# Editing a nanobody against a DUF433 protein

An aromatic ring, the side chain of a phenylalanine at the end of a helix, marks this site on a DUF433 domain-containing protein from unclassified Acidobacteriota. The binder was a nanobody of 116 residues. Nothing was tested at the bench: all structures and effects on binding are a model's predictions.

Target sequence, possibly one domain of the protein: MSQATTTVPLSTDEAGVLRVAGTRVSLDSVIYAFLEGATPEEIAQAFPTLDLAAIYSVLGYYLQNRAEVEQYLEQRKVEREELRKEIESRFNPQGLRERLLARKNI

Starting nanobody: QVQLQESGGGLVQAGGSLRLSCAASGNTSSIDIYGWYRQAPGKEREFVAGIKDGRTAYADSVKGRFTISRDNAKNTVYLQMNSLKPEDTAVYYCAAVLSRSPFDYWGQGTQVTVSS

Predicted starting complex, target first:
């Protein structure tokens, strides 16, 4: 009997982001939901474009390749944190009154 | 020079989904960054999601559940909110900045209420 193999349903977009094949859902979304305690069935409800078999395959891949997947996610986290900092520096969500009060304290 | 109008808010049960829209008008070709912020009663307005040049960032509390996207043909940015929780209840604000302006632009907000 030949050895069984499976293809993990991940594809890389032009920006280097891993996504579940045939969808716009990122690997990050699936893994972070799983780490927060979601079951594969709950993930399928949250992301209706995902096939349940694909979710299980992606999670199995993660569990067998933790170091590589976690390094990828950490790099992605750093990139998102840098973008978030840029965004927050460009917006002042407190509004005008809060800005005027802050200037008086300087 | 930029006007933003949110829509799509409402009442939804926990576990449900909503899609917010933000239509931009005026000098939309100069918009550098779109963002979504939210404010719950008694709390400060907080970052939810942002998009710049197709790159996206999210607050930790919504990561994996919310998706920001942009339709340049319609000058519209969206916030797809899935797996909603009561703690997501807030007024949601669309925001934008232009590439050559220090000023931020804000919509009027749309209420999202998630019931248990």
């Amino acid at each position: 009997m030949s050895q069984a193999t499976t293809t993990v349903p991940l594809s890389t977009d032009e920006a280097g982001v891993l996504r579940v094949a045939g969808t716009r859902v990122s690997l990050d979304s699936v893994i972070y939901a799983f780490l927060e305690g979601a079951t594969p069935e709950e993930i399928a409800q949250a992301f209706p474009t995902l096939d349940l078999a694909a979710i299980y395959s992606v999670l199995g891949y993660y569990l067998q390749n933790r170091a590589e997947v976690e390094q990828y996610l950490e790099q992605r986290k750093v990139e998102r944190e840098e973008l978030r900092k840029e965004i927050e520096s460009r917006f002042n969500p407190q509004g005008l009154r809060e800005r005027l009060l802050a200037r008086k304290n300087i | 020079q930029v006007q933003l109008q949110e829509s799509g808010g409402g009442l939804v049960q926990a576990g449900g989904s909503l899609r917010l829209s933000c239509a931009a008008s005026g000098n939309t070709s100069s918009i550098d960054i779109y963002g979504w912020y939210r404010q719950a009663p008694g709390k400060e307005r907080e970052f939810v999601a942002g998009i710049k040049d197709g790159r996206t960032a999210y607050a930790d509390s919504v990561k994996g559940r919310f998706t920001i996207s942009r339709d340049n043909a319609k000058n519209t940015v969206y916030l797809q909110m899935n797996s909603l929780k009561p703690e997501d209840t807030a007024v949601y604000y669309c925001a934008a900045v232009l590439s050559r302006s220090p000023f931020d632009y804000w919509g009027q907000g749309t209420q999202v209420t998630v019931s248990s």

Residues are numbered sequentially along each chain, not by an antibody scheme. At the start, target Phe91 lay against nanobody Ile33 in CDR1, Ala95, Val97 and Asp104 in CDR3, and framework Tyr37 and Trp106. CDR2 rested on target Leu83, Arg84 and Glu86. All edits were made in the nanobody.

## A57G and A95S

Predicted affinity after A57G and A95S fell below that of the starting design. Ala57 in CDR2 had rested against target Leu83 and Arg84, and Ala95 against Phe91. The variant could not be placed reliably on the target. Removing one methyl group and making the other polar may have weakened both nonpolar contacts.

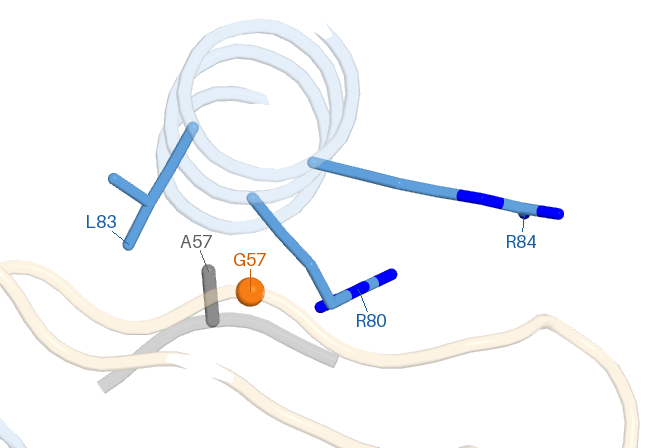
A57G beside target Arg80, Leu83 and Arg84, with the old side chain gray, the new one orange and the target's residues blue. Only one of the repeated predictions is pictured each time, with dashes for its possible hydrogen bonds; some don't hold up in repeat predictions, and the text doesn't count them.

## Y58T and A95V

The Y58T and A95V variant lost affinity in the model. Tyr58 in CDR2 had only grazed target Arg84, while Ala95 met Phe91. Valine is nonpolar but bulkier than alanine, and may have fitted poorly there. With the variant's position uncertain, neither edit could be singled out.

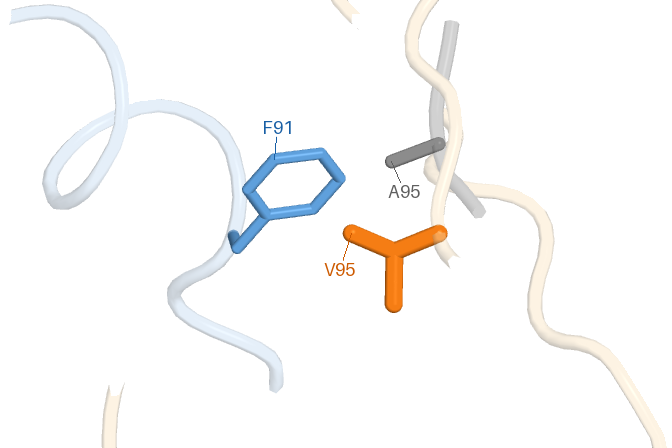
A95V beside target Phe91.

## A96V, V97Y and L98V

Applied to the starting design, A96V, V97Y and L98V were predicted to disfavor binding. In CDR3, Ala96 had brushed target Phe91, Val97 had lain against Arg90 and Phe91, and the Leu98 backbone had hydrogen-bonded to Arg90. No dependable complex emerged, perhaps because three neighboring changes reshaped the loop.

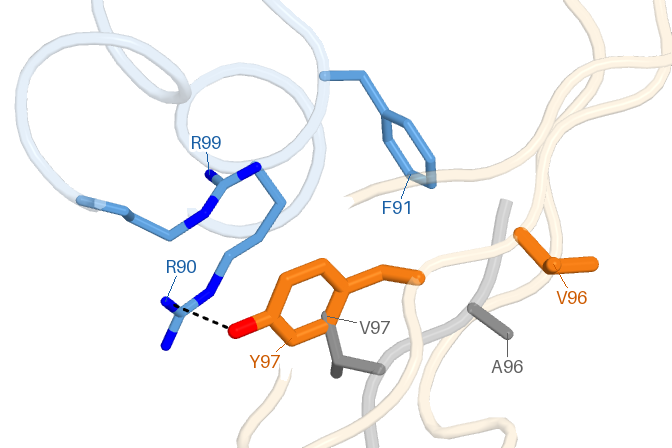
V97Y and A96V with target Arg90, Phe91 and Arg99.

## A57V, V97P and D104A

Computed affinity was lower after A57V, V97P and D104A. Ala57 had contacted target Leu83 and Arg84, and Val97 had contacted Arg90 and Phe91. Asp104 had touched Phe91 and hydrogen-bonded to the target's Asn92 backbone. Proline restricts a loop and alanine has no side-chain acceptor, but the binding mode was too uncertain to show whether either mattered.

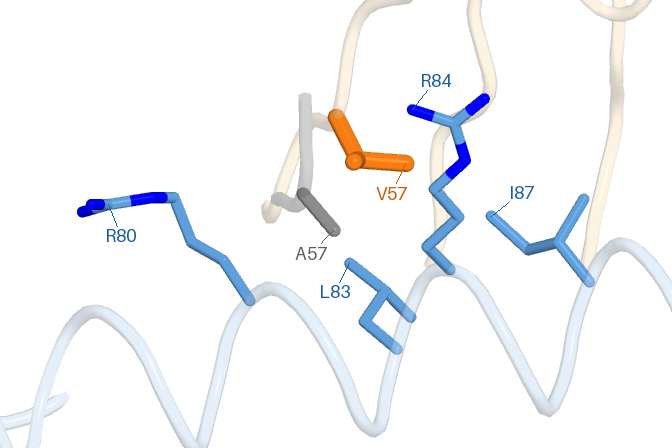
A57V with target Arg80, Leu83, Arg84 and Ile87.

## G35S, K52I, A57L and L98V

The variant carrying G35S, K52I, A57L and L98V was predicted to lose affinity. Its placement was again unresolved. Isoleucine could not reproduce the salt bridge from CDR2's Lys52 to target Glu86, and leucine added bulk where Ala57 had met Leu83 and Arg84. Changes at Gly35, near target Phe91, and Leu98, bonded to Arg90, may also have contributed.

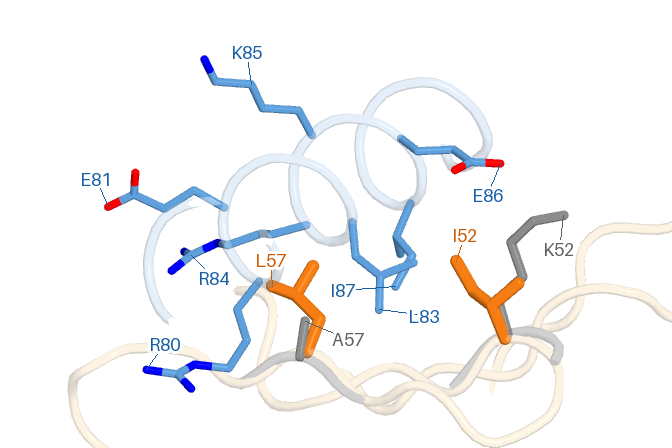
K52I and A57L, with the variant laid onto the earlier design's pose, along the target stretch from Arg80 to Ile87.

## D32E and I33F

Together, D32E and I33F disfavored binding in the model. In CDR1, Asp32 had formed a salt bridge with target Arg90, and Ile33 had nestled against Ile87, Arg90 and Phe91. The edits preserved charge and nonpolar character but enlarged both side chains. No trustworthy arrangement was found, hinting that shape mattered too.

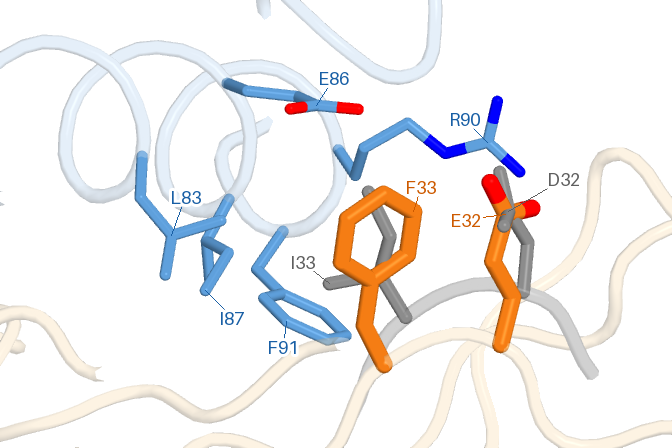
I33F and D32E with target Leu83, Glu86, Ile87, Arg90 and Phe91.

## Y58D and P102R

Predicted affinity after Y58D and P102R stood far above that of the starting design. Where Tyr58 had skimmed target Arg84, Asp58 formed a salt bridge with Arg80, and an unfavorable approach of nanobody Lys63 to that arginine disappeared. In the framework, the Gly64 backbone and Ser69 gained hydrogen bonds to target Ser29 and Arg24, respectively.

Neither proline nor arginine at CDR3 position 102 made a lasting contact. The new charge pair was therefore the likelier explanation, although it was not tested alone. Both edits were carried forward.

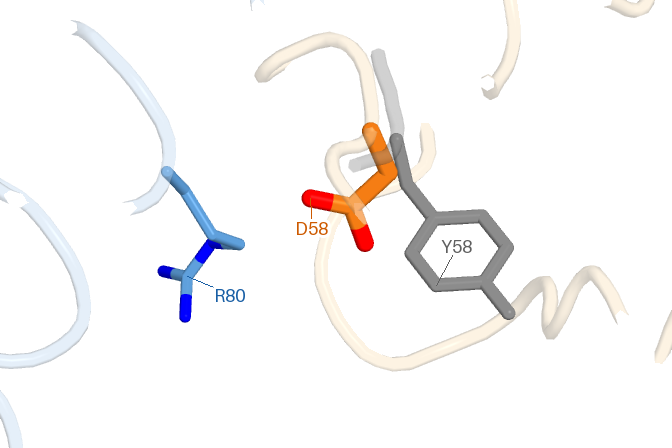
Y58D beside target Arg80.

## D58Y and V97S

The D58Y and V97S variant lost much of its computed affinity relative to the best design so far. Restoring tyrosine removed the charge that had paired with target Arg80, while serine put a small polar group where Val97 had met Arg90 and Phe91. The model could not settle on a complex, and either change could have contributed.

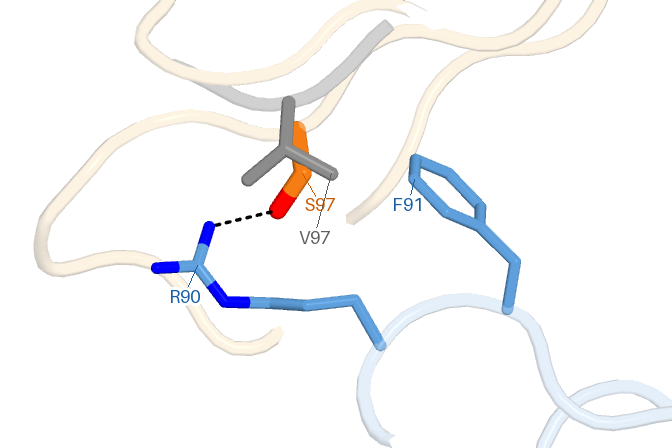
V97S with target Arg90 and Phe91.

## I33V, G35Y and D104P

Applied to the best design so far, I33V, G35Y and D104P were predicted to disfavor binding strongly. The shorter Val33 kept target Ile87 but lost Arg90 and Phe91. Tyr35 reached Ile87 and Phe91, whereas Pro104 only grazed Phe91 and lacked the bond to Asn92. Nanobody Ala95 also left Phe91, and framework Tyr37 and Arg45 left target Pro93. The added ring apparently did not compensate.

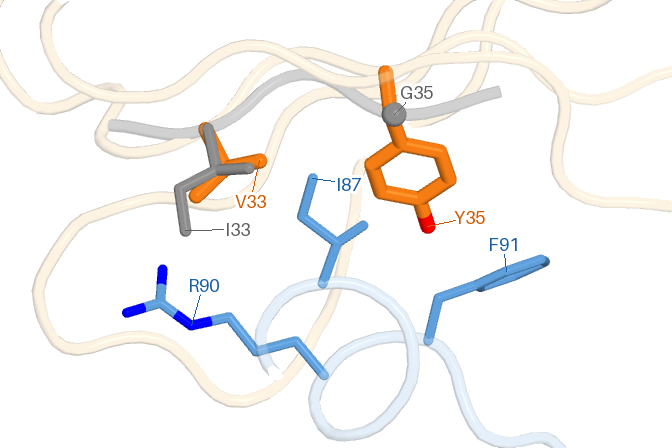
I33V and G35Y with target Ile87, Arg90 and Phe91.

## A95F, V97L and D104F

Modelled affinity after A95F, V97L and D104F stood below that of the best design so far. Phe95 met target Ile87 instead of Phe91, Leu97 retained only Arg90, and Phe104 lay against Arg90 and Phe91 without bonding to Asn92. Nanobody Asp32 came close to target Glu86, a like charge. The extra bulk seemed to rearrange the interface without improving its fit.

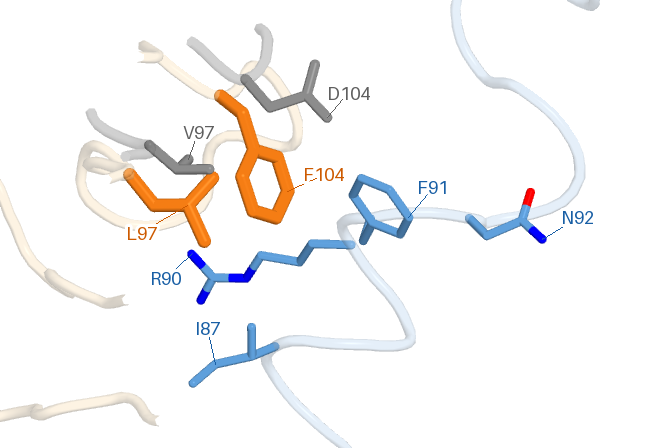
D104F and V97L with target Ile87, Arg90, Phe91 and Asn92.

## A59G, A96P and L98S

The A59G, A96P and L98S variant suffered a large predicted loss of affinity. Position 59 in CDR2 still brushed target Arg84, but Pro96 lost alanine's light contact with Phe91, and Ser98 lost the backbone hydrogen bond to Arg90. Nanobody Ile33 also slipped off Phe91. Because a backbone bond depends on loop shape, its loss suggested that CDR3 had shifted.

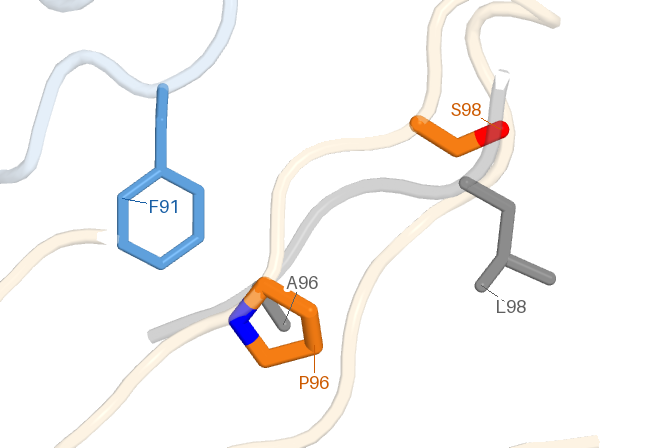
L98S and A96P with target Phe91.

## S29A, A57V, V97I and D104S

In combination, S29A, A57V, V97I and D104S were predicted to disfavor binding. Position 29 in CDR1 stayed clear of the target. Val57 kept alanine's contacts with target Arg80, Leu83 and Arg84, and Ile97 kept valine's with Arg90 and Phe91, so the larger side chains found no new partners. Ser104 retained Phe91 but lost the Asn92 bond, and framework Tyr37, Arg45 and Trp106 all parted from target Pro93.

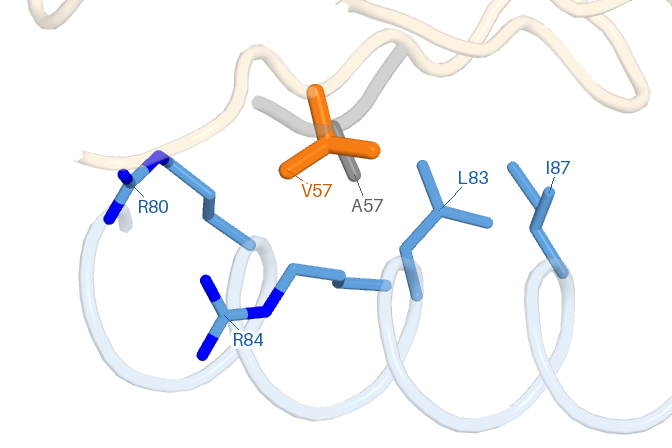
A57V with target Arg80, Leu83, Arg84 and Ile87.

## D32E, V97S, L98Y and S101G

Expected affinity dropped after D32E, V97S, L98Y and S101G. Glu32 maintained the salt bridge with target Arg90 but also approached Glu86, inviting repulsion. Ser97 still met Arg90 and Phe91, Tyr98 lost the backbone bond to Arg90, and Gly101 gave up a faint contact with it. A longer acid may suit this spot poorly because opposite target charges lie close together.

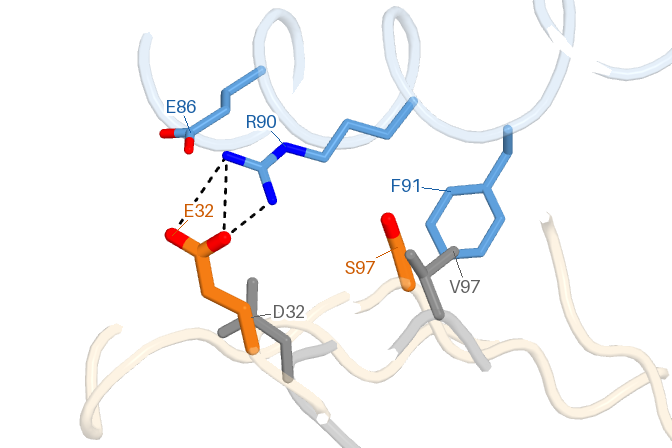
V97S and D32E with target Glu86, Arg90 and Phe91.

## I33Y and G35T

The I33Y and G35T variant was predicted to lose a great deal of affinity. Tyr33 kept isoleucine's partners, target Ile87, Arg90 and Phe91, and Thr35 reached Ile87 and Phe91. Elsewhere, nanobody Val97 lost target Arg90 and framework Arg45 lost Pro93, while Lys52 and Arg55 gained salt bridges to target Glu86. These mixed changes did not explain so large a decline.

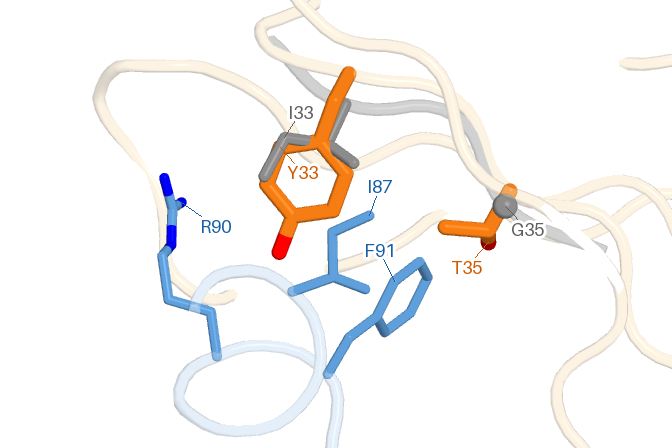
I33Y and G35T with target Ile87, Arg90 and Phe91.

## I33V, K52R and R55S

Applied to the best design so far, I33V, K52R and R55S heavily disfavored binding in the model. Ile33 had contacted target Ile87, Arg90 and Phe91, while in CDR2 Lys52 had lain against Glu86 and Arg55 against Leu83. Shortening two side chains and broadening the third may have spoiled the fit, but no reliable structure was available to confirm this.

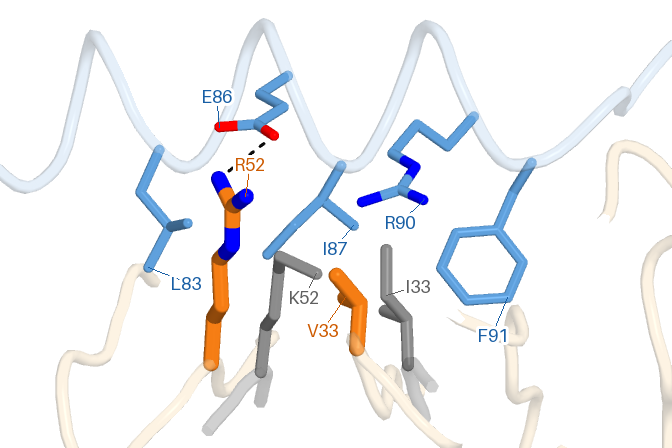
I33V and K52R with target Leu83, Glu86, Ile87, Arg90 and Phe91.

## S29A, G50Y, T56E and D104R

Predicted affinity after S29A, G50Y, T56E and D104R rose above that of the best design so far. In CDR2, Gly50 had scarcely reached target Ile87, whereas Tyr50 lay against Arg84, Ile87 and Glu88 and hydrogen-bonded to Glu88. Thr56 had grazed target Arg80 and Leu83, whereas Glu56 formed salt bridges with Arg19 and Arg24. Nanobody Lys52 and Arg55 both paired with target Glu86.

Ala29 remained out of contact, and Arg104 kept target Phe91 without the Asn92 bond. Nanobody Ile33 and Tyr37 lost Phe91, so the gains in CDR2 probably outweighed losses around that ring. All four edits were kept.

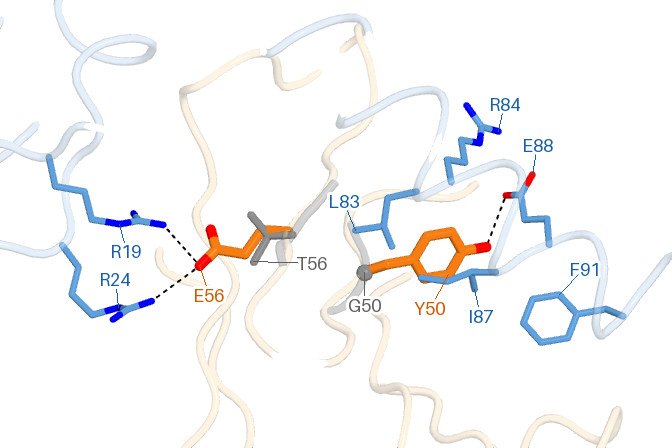
G50Y and T56E with target residues including Arg19, Arg24, Arg84, Ile87 and Glu88.

## G54I, S101I and F103Y

The G54I, S101I and F103Y variant gained computed affinity. Gly54 in CDR2 had only brushed target Ala15, while Ile54 rested against both Glu14 and Ala15. In CDR3, Ile101 lost serine's backbone bond to target Arg90, and Tyr103 made a new, light contact with Phe91. Framework Lys85 gained a salt bridge with target Glu36. The added nonpolar surface at position 54 plausibly helped, although it was not isolated. All three edits were retained.

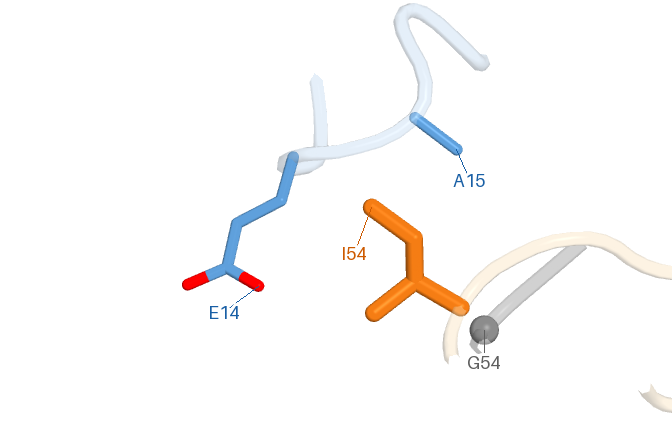
G54I with target Glu14 and Ala15.

## The final design

The best design overall carried S29A, G50Y, G54I, T56E, Y58D, S101I, P102R, F103Y and D104R. It was predicted to bind far better than the starting nanobody, with a confidently modelled interface.

Final sequence: QVQLQESGGGLVQAGGSLRLSCAASGNTASIDIYGWYRQAPGKEREFVAYIKDIREADADSVKGRFTISRDNAKNTVYLQMNSLKPEDTAVYYCAAVLSRIRYRYWGQGTQVTVSS

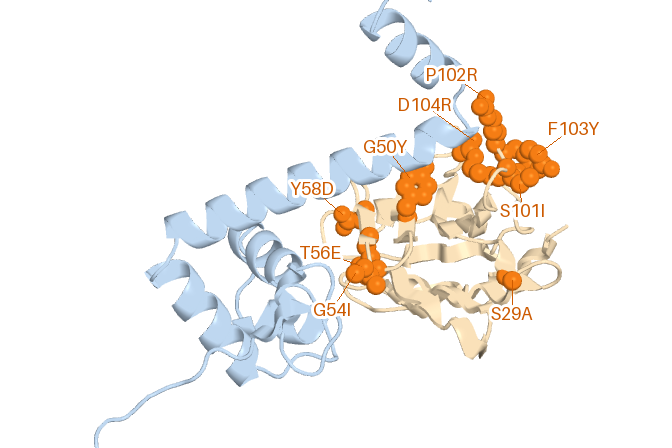
The whole final complex, with the target pale blue, the nanobody pale orange and the side chains that differ from the start as orange spheres.

## What this target wants from a binder

The predictions favored a CDR2 that matched the target's charges: acids at 56 and 58, facing target Arg19, Arg24 and Arg80, and bases at 52 and 55, facing Glu86. They also favored side chains in place of two glycines, with tyrosine at 50 covering target Ile87 and bonding to Glu88, and isoleucine at 54 meeting Glu14 and Ala15.

Elsewhere they favored keeping the short acid Asp32 for target Arg90, Ile33 for Ile87, the small Ala57 for Leu83, and Val97 for Phe91. Nanobody Arg102 and Arg104 ended against target Arg90 and Phe91, respectively, and framework Lys63 and Lys85 extended the interface to target Tyr32 and Glu36.

Every variant that altered position 33, 35, 57, 95, 97 or 98 was predicted to bind worse. The models thus argued against resizing those residues, particularly by crowding target Phe91 with more rings. Since edits always came in groups, these preferences describe combinations more securely than any single substitution.